An arginine juts from a short helical stretch of the antiterminator LoaP from Eggerthellaceae, with another arginine and a lysine directly after it and a strand running alongside. This is the surface that our 72-residue minibinder faces. The structures here are models, and every effect on binding comes from a calculation on the interface, not from an experiment.

The target sequence, which may be one domain of the protein: MWYVVQTMAGREFAVQRQIEQFASDDVLDECFVPQYEVQKHLRGEWRTCTAVLFPGYLIVVSDRIAELQAQLKQIPQFASILNNDGTFIPLEPHEVAWIDAFTEKEHRVIGMSEGVIEGDQIVVLKGPLVNRTGWIRKINRRKRTAYLEIEMFGRTIQTKIGLGIVRKR

The starting binder: SALRLLSIKDGIYYFKDEDGRPVLAYDERRDRVYYVVVVGGRLTLEEPETQEELEDLREDVMEELREARRRQ

Computed backbone of the complex, before any changes:
Amino acid sequence: MWYVVQTMAGREFAVQRQIEQFASDDVLDECFVPQYEVQKHLRGEWRTCTAVLFPGYLIVVSDRIAELQAQLKQIPQFASILNNDGTFIPLEPHEVAWIDAFTEKEHRVIGMSEGVIEGDQIVVLKGPLVNRTGWIRKINRRKRTAYLEIEMFGRTIQTKIGLGIVRKR
Amino acid sequence: SALRLLSIKDGIYYFKDEDGRPVLAYDERRDRVYYVVVVGGRLTLEEPETQEELEDLREDVMEELREARRRQ
């Protein structure tokens, strides 16, 4: 099962390293911080970088979640597996499917989407935002970035994913 | 990407990308560069997030303004 760990924004990788240090291999199957690809133009050059997809959240995969939580109690501050009154809440199947389909296991980075503008509408042709244009709230063409509101983890999350608009032929 | 001068409105210079869409704006009076972003089909201006980003965009805008003036 996939579960969410909530922490402070900016501490995702530090918490990931702590989880991997304190969790045993028979309790933790995977721990990762989902990221997205971002392109930056600096000093006349385009560079590909990554950024945290869900600020303040990371994913743990475990079939022994209560034991994992017991091991993680040794981690100082803000290491909390998302729960409702002590019941750990797994990710919904559609959430797992989307993240797993668009991230590779070793890197867990969501790649760029490609789209076109038709009239005043965005049509996404390739990538993680295909059939997800309803998530898009704002587009910065210069930064090749779509600004999103996504329903995930039982809440509304504001984030970004790379989006390039290509010339319509 | 080839940045080109598109238009001037209310003292603000607008620049287009290769597809003819506005992507940057320069307010010459305030010496400020903005992104042109799309929100619900409308164009709005947003400030760059960092000083480094601002300076990089300003250099791109100034280069195109110089080239546009040479084409006259």

Each step makes one or two mutations in the parent, the best binder so far, and is compared with it.

## Position 38

What happens when V38L lengthens a side chain on the binder's fourth strand by one carbon? The variant outperforms the start in silico and becomes the parent. Valine and leucine both form a backbone-to-backbone hydrogen bond with target I139, but leucine also rests against that residue. Its longer reach probably adds hydrophobic contact where the two strands already pair.

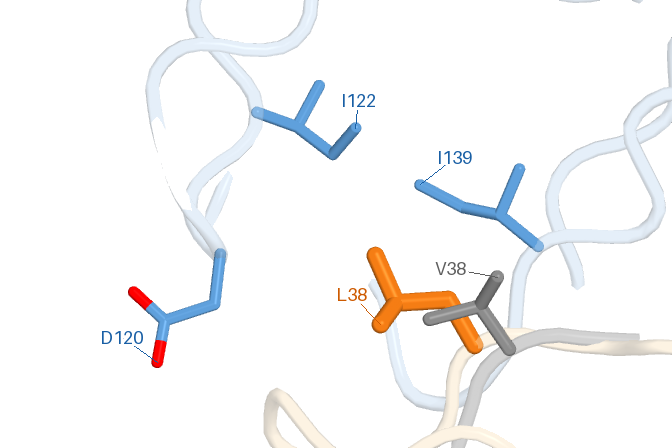
V38L is shown with the old side chain in gray, the new one in orange, and target D120, I122 and I139 in blue. Here and below, any dashes link polar atoms that lie close in one sampled model; the text counts only contacts that most of the models share.

## Positions 46 and 60

How does the binder fare if E46D shortens one acid while D60Q replaces another with a neutral amide? Predicted binding is about the same, so the parent stays. The shorter D46 keeps the salt bridge to target K138, and Q60 hydrogen-bonds to target R142 where aspartate made a salt bridge. Each basic residue still has a polar partner, which may explain the tolerance.

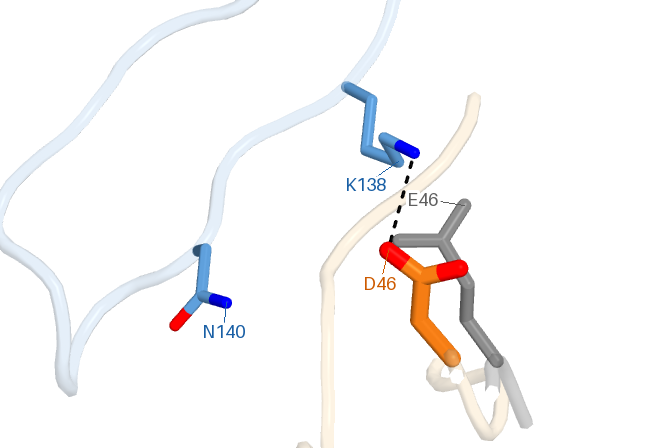
E46D appears beside target K138 and N140.

## Positions 38 and 39

What do you expect from L38I and V39S, side by side on the fourth strand? Together they are expected to hurt binding, and neither is kept. Isoleucine preserves the backbone hydrogen bond to target I139, but leans on target R141 instead of nestling against I139. Serine still meets target K138, though it offers less nonpolar surface than valine. Either change could be responsible.

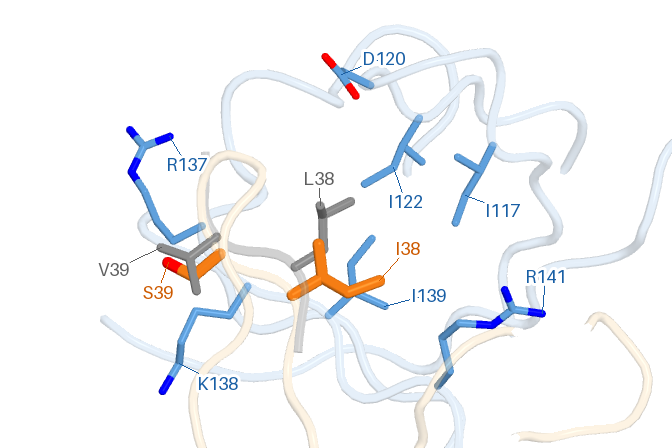
L38I and V39S are drawn among target residues including I122, K138, I139 and R141.

## Position 21

And if R21Y trades a loop arginine for an aromatic ring? This mutation is expected to help, and it is carried forward. The arginine lies against target I117 and R141 and hydrogen-bonds to the backbone of target G119, but it also brings its positive charge close to that of R141. Tyrosine gives up the hydrogen bond and keeps the contacts with I117 and R141. Relief of charge repulsion is the likely benefit.

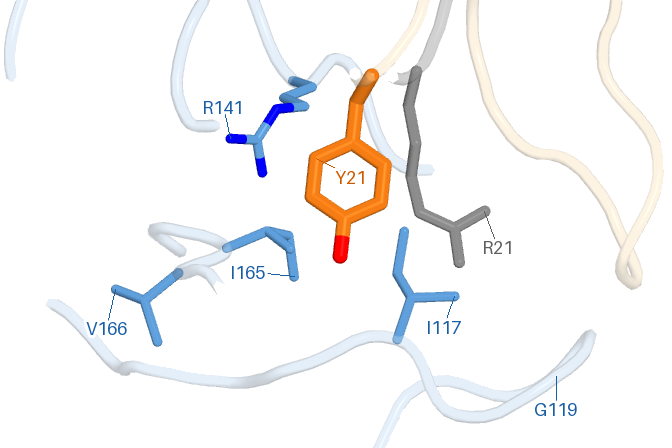
R21Y is seen with target I117, G119, R141, I165 and V166.

## Positions 19 and 43

Suppose D19H removes an acid from a loop while L43D adds one to the fifth strand: where does the balance fall? In silico, the pair outperforms the parent, and both mutations stay. Binder D19 had a salt bridge to target R141. Now binder D43 supplies one, from a position where leucine had no lasting contact. H19, meanwhile, sits against target V166 and hydrogen-bonds to the backbone of target R167.

The neighbors adjust too. Binder D17 loses its bridge to target R141, binder E18 gains one to target R144, and binder Y21 now touches target V166 and hydrogen-bonds to its backbone. With so much moving at once, we cannot credit either mutation alone.

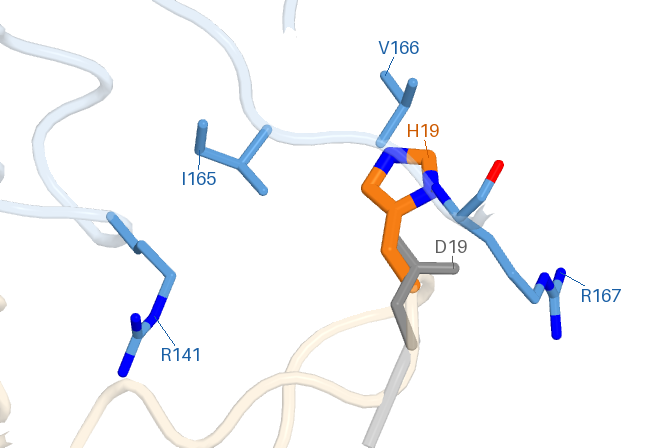
D19H is pictured with target R141, I165, V166 and R167.

## Position 1

Does S1N, at the very start of the binder chain, make a difference? The prediction hardly moves, and we keep the parent. Serine only grazes target H41 and W46, and asparagine finds no steady partner. This end of the chain seems to contribute little.

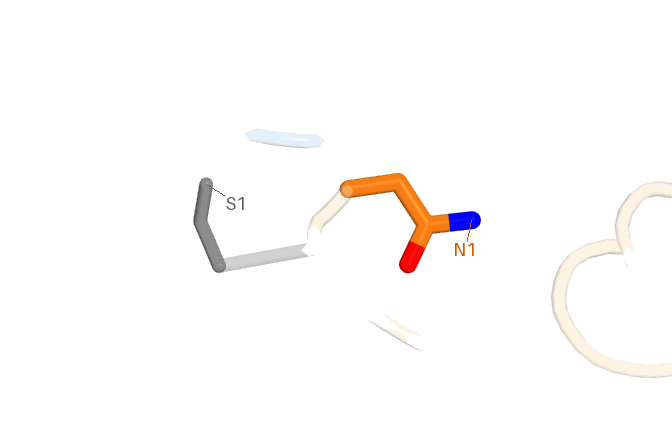
S1N is shown with the old binder laid onto the new pose and no target residue near enough to draw.

## Position 3

What about L3I, which shifts the branch point of a loop side chain? It comes out level with the parent in silico and is set aside. Both isomers merely brush target R142. Elsewhere, binder D56 and L57 pick up contacts with that arginine, a reminder that new contacts in a model need not improve predicted binding.

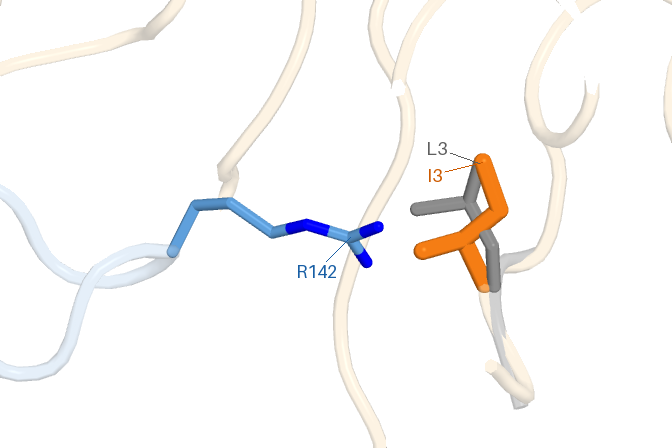
L3I is drawn near target R142.

## Position 56

What follows when D56S takes a negative charge off the binder's helix? Computed binding is essentially unchanged, and the parent stands. In the parent, the aspartate hydrogen-bonds to the backbone of target R43, a residue that serine only skims. That bond appears dispensable, although a new backbone hydrogen bond from binder H19 to target R167 may offset its loss.

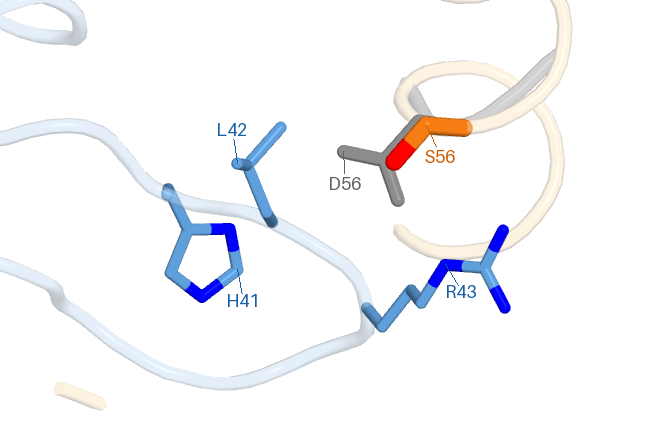
D56S appears with target H41, L42 and R43.

## Positions 1 and 53

How would you call S1T at the chain's tip combined with E53D in the helix? The calculation returns a near tie, so neither is adopted. Threonine, like serine, has only a glancing contact with target H41. The shorter acid at binder position 53 loses the salt bridge to target K143, while binder L57 settles against target R142. The bridge does not seem essential in this setting.

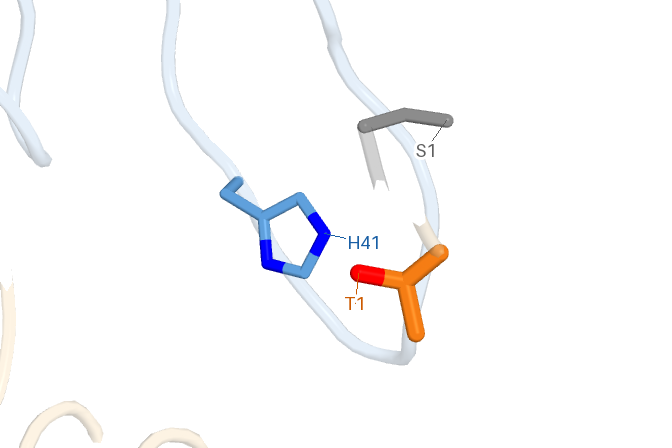
S1T is seen near target H41, with the old binder laid onto the new pose.

## Positions 35 and 46

What if Y35H puts a smaller ring on the fourth strand and E46R reverses a charge on the fifth? This variant underperforms the parent by a wide margin in silico and is dropped. Histidine retains tyrosine's contacts with target N140, R142 and K143, even adding a hydrogen bond to N140. Arginine, however, replaces the salt bridge to target K138 with a close approach of like charges. Repulsion is a plausible cause, but the smaller ring may cost something too, and binder H19 also loses its hydrogen bond to the backbone of target R167.

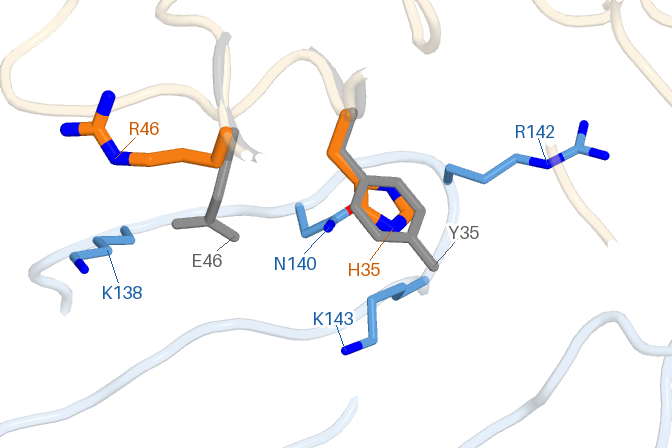
Y35H and E46R are shown facing target K138, N140, R142 and K143.

## Position 24

How does the third strand take a larger hydrophobic residue, L24F? The mutation is expected to hurt, so leucine remains. Either side chain lies against target R142, but with phenylalanine, binder Y21 loses both its packing and its hydrogen bond with target V166. Perhaps the bulkier ring disturbs the fit of the nearby loop.

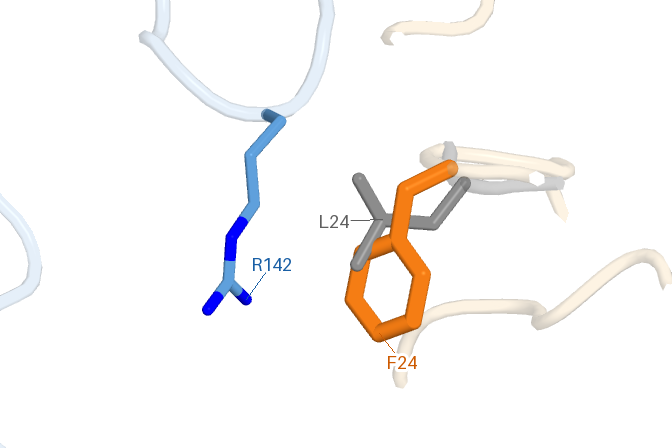
L24F is pictured next to target R142.

## Positions 18 and 35

What comes of pairing E18G in the loop with Y35T on the fourth strand? The pair is expected to hurt binding a great deal and is discarded. Glycine cannot make the glutamate's salt bridge to target R144. Threonine scarcely reaches target N140, whereas tyrosine spreads across target N140, R142 and K143. Both variants that replace Y35 fare far worse in the predictions, which suggests that it matters, though each carries a second mutation.

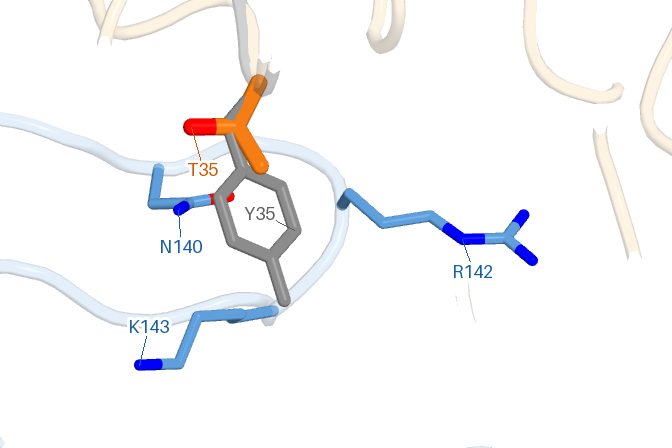
Y35T is drawn with target N140, R142 and K143.

## Position 41

What changes when G41N gives a loop glycine a side chain? Very little in predicted binding, and the parent is retained. Asparagine makes fuller contact with target D120 than glycine does, but that added contact brings no evident advantage.

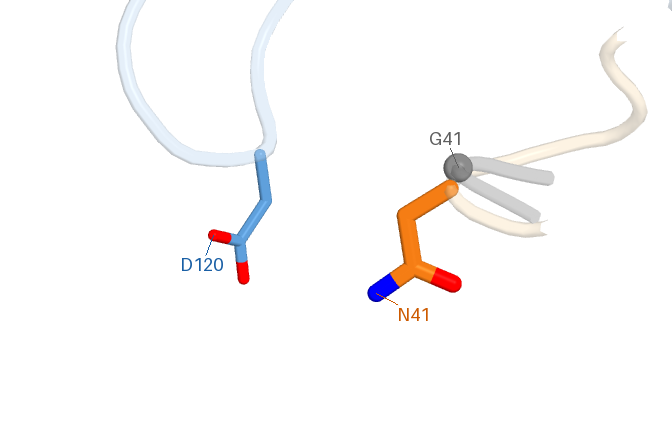
G41N is shown alongside target D120.

## Positions 21 and 24

Where do Y21N and L24A, both smaller side chains, leave the binder? Roughly even with the parent in silico, so they are not taken up. Asparagine stays against target R141 but loses tyrosine's contacts with target I117, I165 and V166, and alanine no longer reaches target R142. New contacts may compensate: binder P22 meets target R141, binder E52 meets target L42, and binder D56 hydrogen-bonds to target H41. Even so, the contacts do not fully explain the tie.

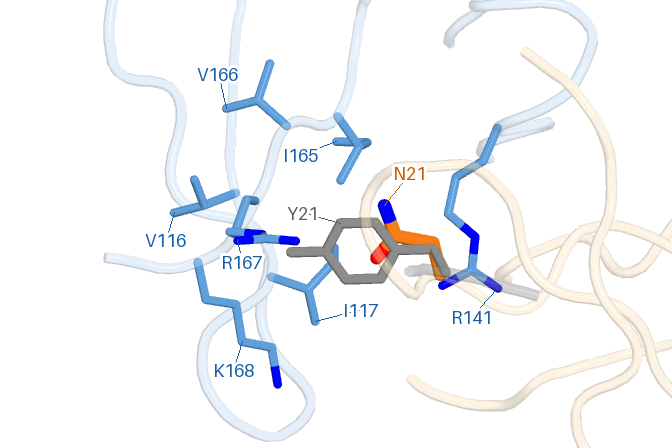
Y21N appears among target residues including I117, R141, I165 and V166.

## Position 21 again

Now that its surroundings have changed, what does restoring arginine with Y21R do? It underperforms the parent in silico, and tyrosine stays. Arginine touches target I117 and R141 and hydrogen-bonds to the backbone of I117, but loses the contacts with target I165 and V166. Asparagine also loses those contacts, with no net cost alongside L24A, so an unwelcome positive charge fits the results better than a strict need for the ring.

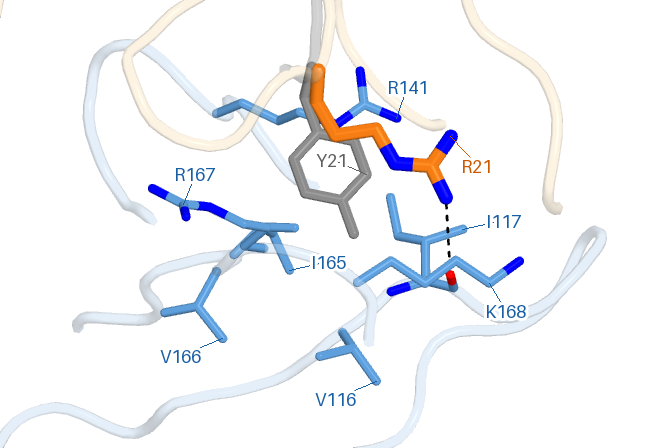
Y21R is seen among target residues including I117, R141, I165 and V166.

## What the target asks of a binder

The best design of the series carries D19H, R21Y, V38L and L43D. It far outperforms the start in silico, and its interface is predicted with confidence.

Its sequence: SALRLLSIKDGIYYFKDEHGYPVLAYDERRDRVYYVVLVGGRDTLEEPETQEELEDLREDVMEELREARRRQ

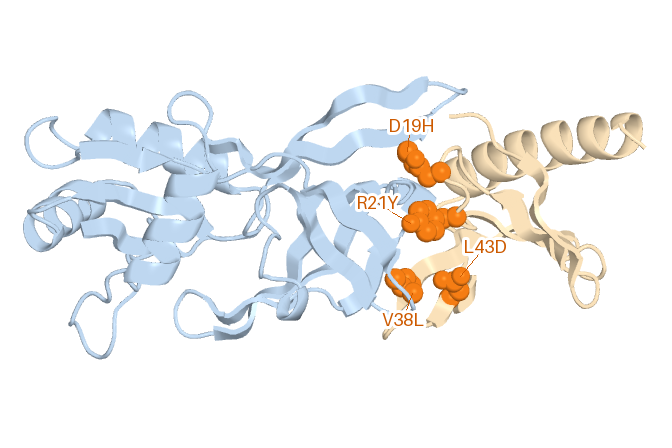
The whole final complex is shown with the target in pale blue, the binder in pale orange, and the side chains that differ from the start as orange spheres.

The predictions favor a binder whose fourth strand pairs with the target backbone at I139, with leucine at binder position 38 reaching target I122 and I139. On the same strand, they support keeping the valines at 37 and 39 against target K138, and the tyrosine at 35 across target N140, R142 and K143, although none of these three is tested alone.

Around that strand, the predictions favor acids facing the target's basic residues: binder E18 opposite target R144, binder D43 opposite target R141, and glutamate or aspartate at binder position 46 opposite target K138. Binder position 21 does best uncharged, and tyrosine there joins binder H19 against target V166. The binder's helix acids at 53, 56 and 60 tolerate the replacements tried, as do positions 1, 3 and 41.

What the predictions disfavor is positive charge at binder position 21 and probably at 46, a bulky ring at 24, the combination of isoleucine at 38 with serine at 39, and shrinking Y35 while also removing an acid that bridges to the target.